# Nanobody design against the tRNA(fMet)-specific endonuclease VapC

Target sequence: MYLVDTNVWLELLLLQERATEVRRFLQSVDADQLTMTEFALNSIGLITSKLRKEEVFEAFISDILEDSAVRRICLSAFDHAYQYVAAERNGLVLVSFDADFDKTDMKRKTPADLLESGFL

Starting nanobody, numbered sequentially along the chain: QVQLQESGGGLVQAGGSLRLSCAASGSISSLSPMGWYRQAPGKQRELLASIIARVVPKYADSVKDRFTISRDNAKNTVYLQINSLKPEDTAVYYCNSEGLFPTPDGNDYWGQGTQVTVSS

The two are predicted to dock like this:
Amino acid sequence: MYLVDTNVWLELLLLQERATEVRRFLQSVDADQLTMTEFALNSIGLITSKLRKEEVFEAFISDILEDSAVRRICLSAFDHAYQYVAAERNGLVLVSFDADFDKTDMKRKTPADLLESGFL
Amino acid sequence: QVQLQESGGGLVQAGGSLRLSCAASGSISSLSPMGWYRQAPGKQRELLASIIARVVPKYADSVKDRFTISRDNAKNTVYLQINSLKPEDTAVYYCNSEGLFPTPDGNDYWGQGTQVTVSS
Repeated sequence: MYLVDTNVWLELLLLQERATEVRRFLQSVDADQLTMTEFALNSIGLITSKLRKEEVFEAFISDILEDSAVRRICLSAFDHAYQYVAAERNGLVLVSFDADFDKTDMKRKTPADLLESGFL
Repeated sequence: QVQLQESGGGLVQAGGSLRLSCAASGSISSLSPMGWYRQAPGKQRELLASIIARVVPKYADSVKDRFTISRDNAKNTVYLQINSLKPEDTAVYYCNSEGLFPTPDGNDYWGQGTQVTVSS
């Protein structure tokens, strides 16, 4: 079970440099093992709207959330470290490009880490 | 099953234009990239352009000023407008799409290709 952070989704959705890495990760994992927080979902919506790419967000809602087994996690609005808390409370592996998580007890993974390590 | 069929190739004089079409015979998610590649004799297949939904195109630097990719989600069709054609653009042009999640049939779909020949 994996908690996928906002920046991993956006890398894919906006065809960024590591989009192929993310796509290969998603192709290697059943959708029912993927989770995201409501905070990440809101952040994706805000960023795609600011970039004037609302069609991408609409497709994300339809194809990832409504038509697949990807799960959402709701947290209290007062939790300042939503991704860290969500992963710890639910026993999930955090998948993120944000190296700031390396300053915590949570050992985040990148898609490349998981593809190389054989955890998949 | 998804099958891809290219059309619109042919013989054209240098400086001319062609519009290539790729129709899918199955449902493809708007988040699955659709793209165009080409392969000249004795060369490796190269990516020219890719698009997510209708609003996230990406181009190889070598063609971004002359080629335009577009997508009609309702028709499951992607187009490549190729302008200012040069003899070095002579190649077989292939359509491609990749799925987001694992399927029993694989995640990578290719058309049979359409020949573009540019005469001087």

All structures and binding outcomes here were computed rather than measured.

## Positions across the three binder loops

Trial 1 changed Val56 to Pro in CDR2 and Leu100 to Phe in CDR3. Compared with the starting design, the pair was predicted to reduce affinity for the target. Neither design could be placed reliably on VapC, so there were no contacts to explain the difference.

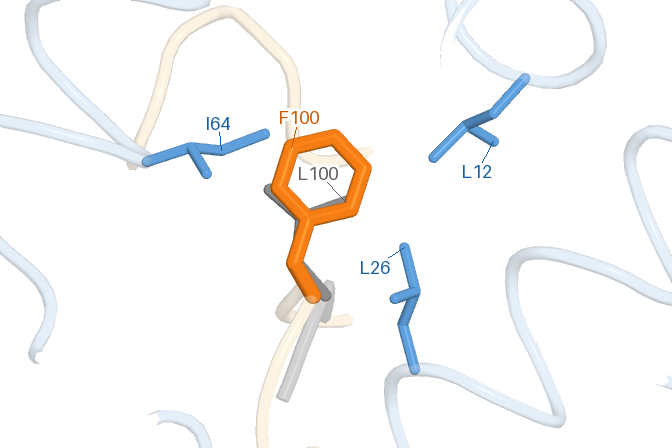
Leu100 to Phe with target Leu12, Leu26 and Ile64, showing the old side chain in gray, the new one in orange and target residues in blue. Only one of the repeated predictions is pictured each time, with dashes for its possible hydrogen bonds; only those that persist from model to model count as bonds in the text.

Trial 2 changed Phe101 to Met in CDR3, and predicted binding was weaker. A flexible side chain replaced a rigid ring, but the binder's position remained uncertain and the cause could not be traced.

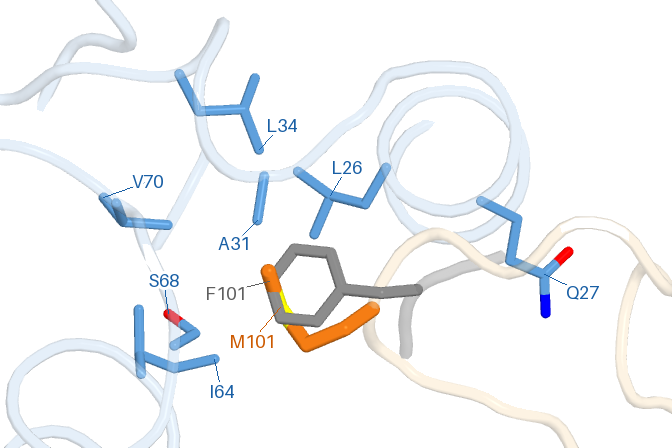
Phe101 to Met with target residues including Leu26, Ala31, Ile64 and Val70.

Trial 3 changed Ser30 to Asp in CDR1 and Ala53 to Val in CDR2. According to the model, this likely diminished binding. Without a dependable complex, the added charge and the added bulk could not be assessed.

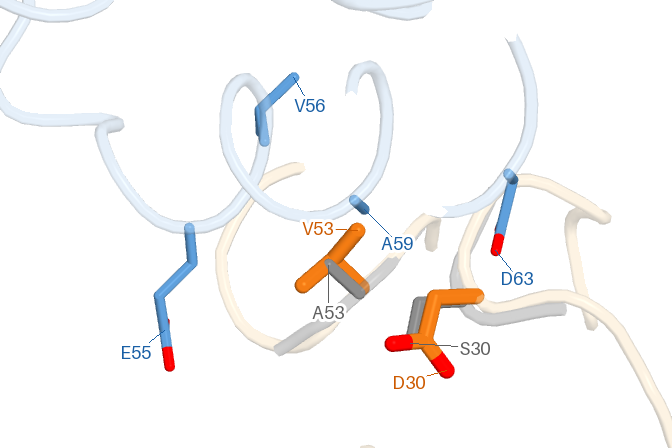
Ser30 to Asp and Ala53 to Val with target Glu55, Val56, Ala59 and Asp63.

Trial 4 modelled Ser29 to Phe in CDR1 with Gly99 to Leu in CDR3, which appeared to impair binding. These larger hydrophobic residues also left the binding mode unresolved, and the starting sequence remained the best design so far.

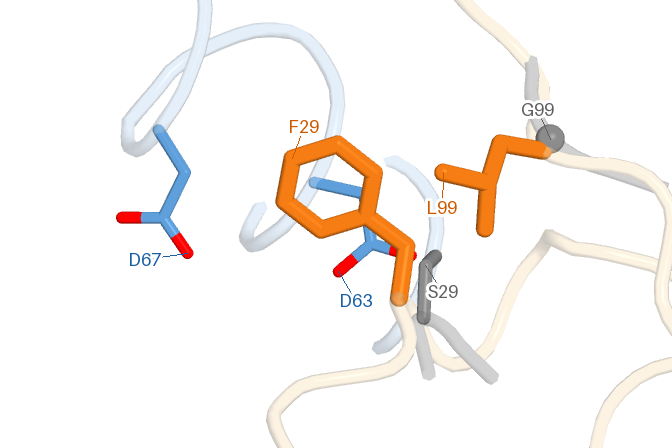
Ser29 to Phe and Gly99 to Leu with target Asp63 and Asp67.

## CDR2 and CDR1

In trial 5, Arg54 to Ser in CDR2 appeared to improve predicted binding. A confident complex emerged, in which Ser54 hydrogen-bonded to Glu55 on a target helix, with its backbone taking part as well. Arginine might seem the natural partner for glutamate, but a short hydroxyl side chain perhaps let the loop come close enough to use its backbone. Ser54 was carried forward.

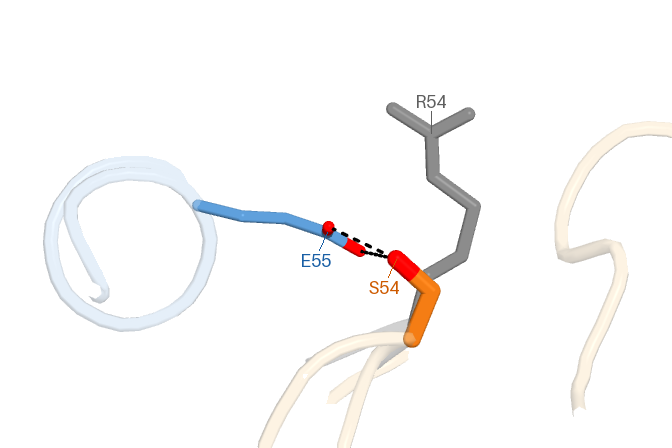
Arg54 to Ser with target Glu55.

Trial 6 changed Ser54 to Asn, which weakened the modelled association relative to the best design so far. The complex became uncertain again, leaving no reliable bonds to target Glu55. Asparagine can also form hydrogen bonds, so together with the arginine result this suggested that size and geometry mattered as well as polarity.

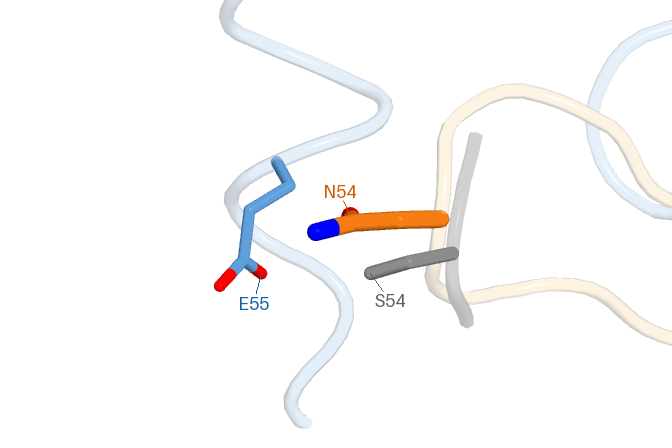
Ser54 to Asn with target Glu55.

Trial 7 changed Ser29 to Gly in CDR1 and Ile51 to Leu in CDR2, and was predicted to reduce affinity. Ser29 had hydrogen-bonded to target Asp63, while Ile51 had only grazed target Leu15. The variant had no trustworthy placement. Losing the serine hydroxyl was a plausible cause, though the two changes were not separated.

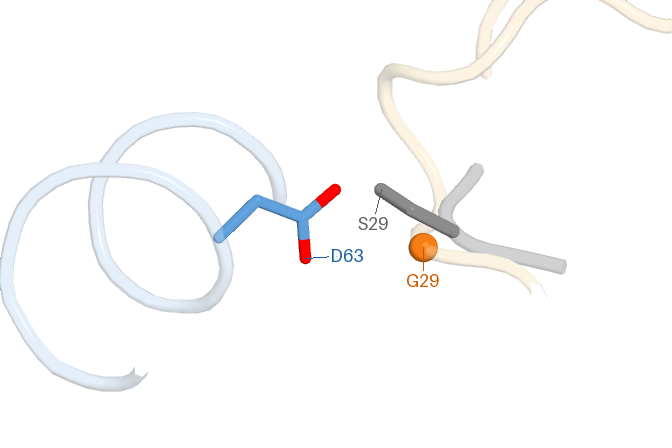
Ser29 to Gly with target Asp63.

## CDR3 and CDR1

Trial 8 changed Phe101 to Met and Pro102 to Lys in CDR3, and predicted binding was stronger. Phe101 had packed against target Ala31, Ile64 and Val70; Met101 kept Ala31 and Ile64 and exchanged Val70 for Leu26. Lys102 retained proline's contacts with target Gln27 and Val29, and added packing and a salt bridge with Asp30 in a target loop. It also made a backbone-to-backbone hydrogen bond with target Leu26, perhaps because lysine has the amide hydrogen that proline lacks. Elsewhere, binder Val56 met target Lys53, and Leu100 met target Ile64.

Met101 alone had fared worse in trial 2, but that design lacked Ser54, so the gain could not be assigned to lysine alone. Both changes were kept.

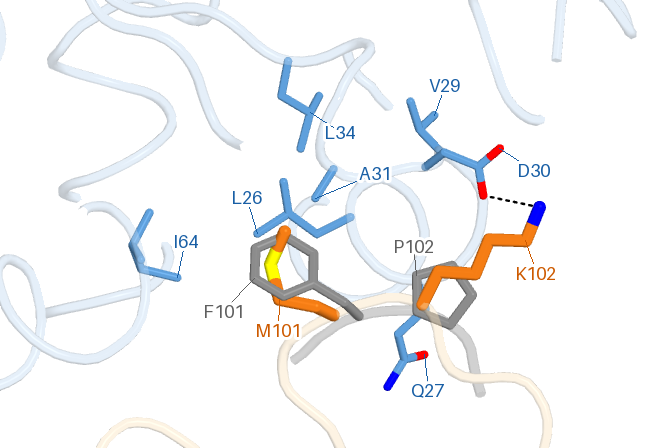
Phe101 to Met and Pro102 to Lys with target residues including Leu26, Gln27, Asp30 and Ile64.

Trial 9 changed Pro33 to Ile in CDR1 and Asn107 to Thr in CDR3, which the model suggested likely enhanced binding. Pro33 had rested against target Arg23, whereas Ile33 lay against target Leu15, a good hydrophobic match. Asn107 had hardly reached target Gln27, but Thr107 hydrogen-bonded to both Arg23 and Gln27.

The backbones of binder Gly99 and Leu100 gained bonds to Arg23 and Gln27, respectively, and binder Lys58 bonded to the backbone of target Gln16. These gains seemed to outweigh the loss of the Val56 and Leu100 contacts from trial 8 and of Met101's packing against target Leu26. Both changes were carried forward.

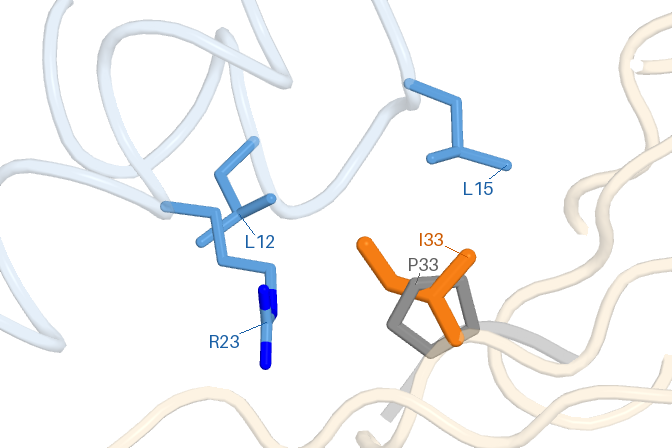
Pro33 to Ile with target Leu12, Leu15 and Arg23.

Trial 10 modelled Ser30 to Pro in CDR1 with Leu100 to Met in CDR3, and the pair appeared to enhance binding. Ser30 had only brushed target Ala59 and Asp63, while Pro30 settled against Ala59. Met100 kept leucine's packing against target Leu12 and its backbone bond to Gln27, and also reached Leu13. A stiffer CDR1 and a longer hydrophobic side chain could each have helped, and both were kept.

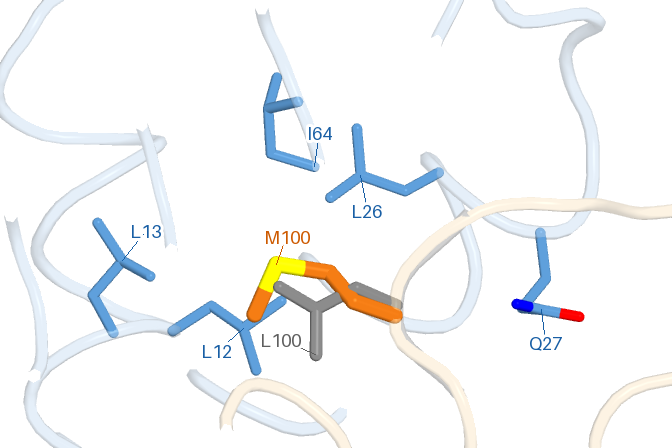
Leu100 to Met with target Leu12, Leu13, Leu26, Gln27 and Ile64.

In trial 11, Pro30 to Ala in CDR1 with Glu98 to Ile in CDR3 appeared to impair predicted binding. Ala30 made only glancing contact with target Ala59 and Asp63, much as serine had. Ile98 still lay against target Arg23 but lacked glutamate's complementary charge. Binder Ile33 and Lys102 gained packing, yet the backbone bonds from Gly99 to target Arg23, and from Met100 and Met101 to target Gln27, disappeared. That loss probably counted for more, and the pair was dropped.

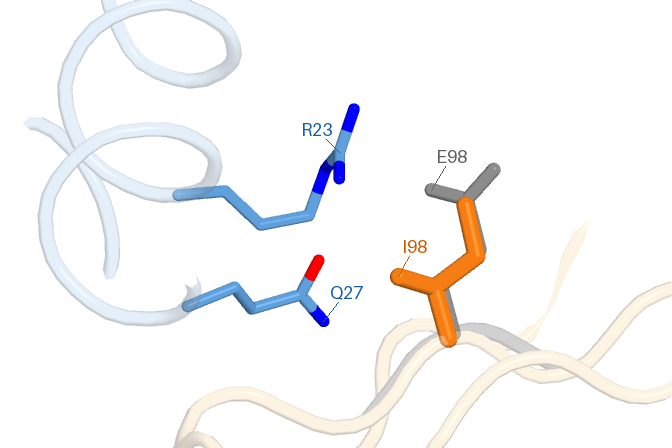
Glu98 to Ile with target Arg23 and Gln27.

Trial 12 changed Leu31 to Arg in CDR1 and Gly99 to Tyr in CDR3, which greatly weakened the computed association relative to the best design so far. Binder Leu31 had packed against target Ala59, Phe60 and Ile64. Arg31 kept Ala59 and formed a salt bridge with Asp63, but left Phe60 and Ile64. Tyr99 retained glycine's backbone bonds to target Arg23 and Gln27, while Thr107 lost its bonds to both and Ile33 lost target Leu15. The salt bridge and some new packing elsewhere apparently could not compensate, though either change might have caused the disruption.

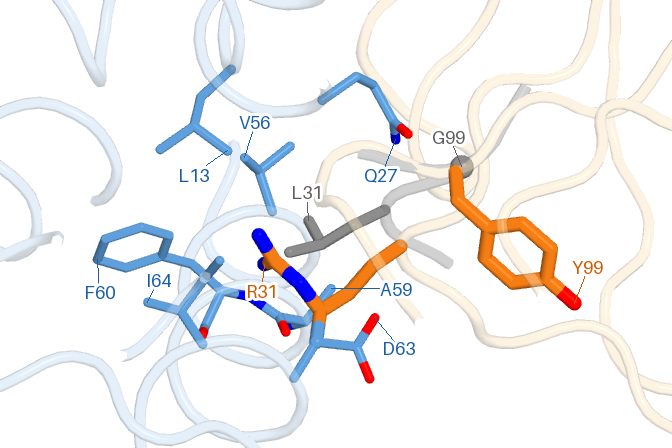
Leu31 to Arg and Gly99 to Tyr with target residues including Gln27, Ala59, Phe60, Asp63 and Ile64.

Trial 13 changed Ile33 to Leu in CDR1 and Lys102 to Glu in CDR3, and was predicted to reduce affinity sharply. Leu33 kept target Leu15 and added Arg23. Glu102 still touched target Gln27, but the salt bridge to Asp30 was gone, and like charges may have repelled. Met100 and Met101 lost their backbone bonds to Gln27, and Thr107 lost its bond to Arg23, although binder Glu98 and Thr107 made new contacts with Gln27. The charge reversal seemed the likelier cause, but it was not tested alone.

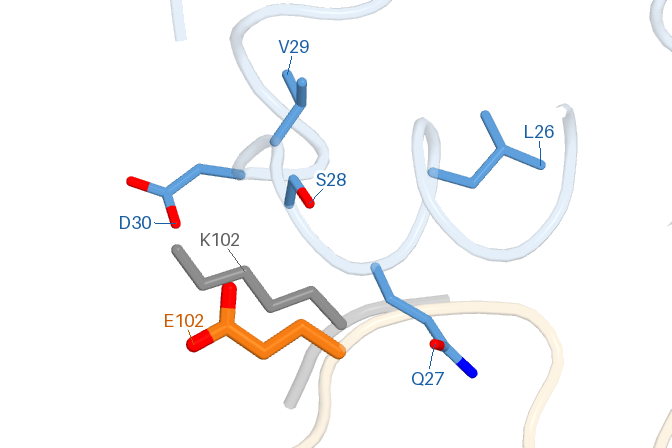
Lys102 to Glu with target residues Leu26 through Asp30.

## CDR2 and CDR3

Trial 14 changed Ser50 to Val in CDR2 and Lys102 to Asn in CDR3, and predicted binding was much weaker. Ser50 had made only marginal contact with target Leu15, whereas Lys102 had packed against target Gln27 and paired with Asp30. The variant could not be placed with confidence. Neutral asparagine cannot form that salt bridge, which fitted trial 13, although valine may also have disturbed CDR2.

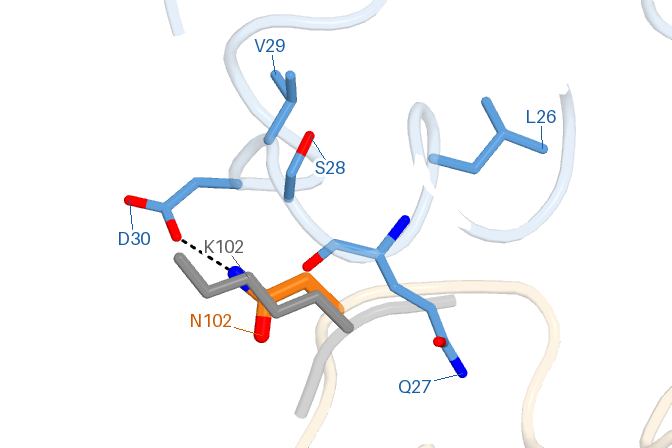
Lys102 to Asn with target residues Leu26 through Asp30.

Trial 15 changed Ile52 to Thr in CDR2 and Met101 to Phe in CDR3, which by the model's account likely diminished binding by a wide margin. Ile52 had covered target Leu13 and Leu15. Met101 had packed against target Leu26, Ala31 and Ile64, with a backbone bond to Gln27. No reliable complex remained. Since Phe101 had been compatible with a confident complex in trial 5, the smaller, polar threonine was a reasonable suspect, but the ring might also have suited the revised CDR3 poorly.

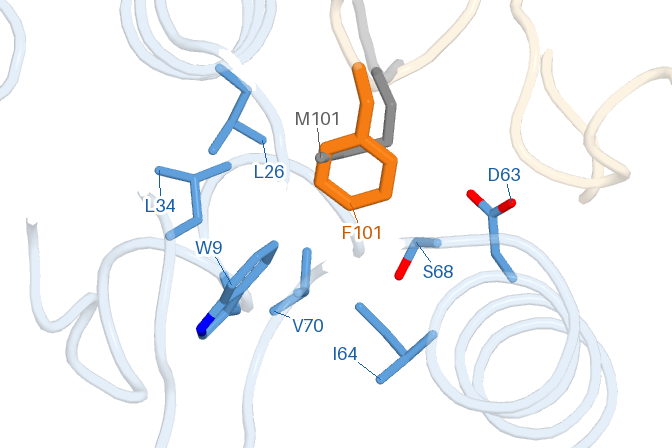
Met101 to Phe with target residues including Leu26, Leu34, Ile64 and Val70.

Trial 16 modelled Ala53 to Trp in CDR2, which appeared to impair binding severely. Ala53 had packed against target Glu55, and Trp53 extended this to target Val56 and Ala59. However, binder Leu31 lost target Ile64, Ile33 lost Leu15, and Ile52 lost Leu13. New contacts formed from Leu31 and Ile33 to target Arg23, and from Glu98 to Gln27. The bulky ring probably shifted the binder off its hydrophobic footing.

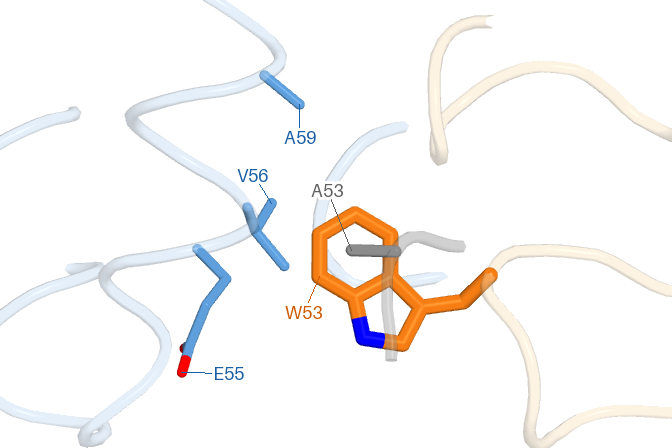
Ala53 to Trp with target Glu55, Val56 and Ala59.

## The interface as a whole

The best design overall came from trial 10. It carried Ser30 to Pro, Pro33 to Ile, Arg54 to Ser, Leu100 to Met, Phe101 to Met, Pro102 to Lys and Asn107 to Thr. It formed a confident complex and was predicted to bind far better than the starting nanobody.

Final sequence: QVQLQESGGGLVQAGGSLRLSCAASGSISPLSIMGWYRQAPGKQRELLASIIASVVPKYADSVKDRFTISRDNAKNTVYLQINSLKPEDTAVYYCNSEGMMKTPDGTDYWGQGTQVTVSS

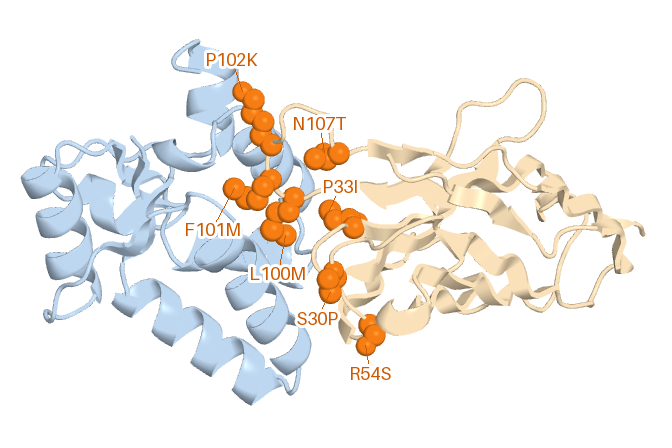
The final complex, with the target in pale blue, the binder in pale orange and side chains that differ from the start as orange spheres.

The predictions favored aliphatic side chains and methionine over the target's hydrophobic surface. Binder Ile33, Ile52, Val56 and Met100 covered target Leu12 through Leu15, helped by Lys58. Binder Pro30 and Leu31 sat on the helix bearing Ala59, Phe60 and Ile64, and Met101 reached target Leu26, Ala31 and Ile64.

Around this surface, they favored well-matched polar partners. Target Arg23 and Gln27 were held by the backbone of binder residues 99 to 101 and by Thr107, with binder Glu98 against Arg23 and Asp108 forming a salt bridge to it. Target Asp30 suited a positive charge at binder position 102, and target Asp63 a hydroxyl at position 29. Target Glu55 suited a small serine at position 54, supported by framework Asn73, while binder Val55 contacted target Lys53.

The clearest things to avoid, each tested singly, were tryptophan at binder position 53 and arginine or asparagine at 54. Paired changes argued more tentatively against charge at 31, a polar residue at 52, and loss of the lysine at 102. The predictions did not favor new local contacts that came at the cost of the hydrophobic packing or the CDR3 hydrogen bonds.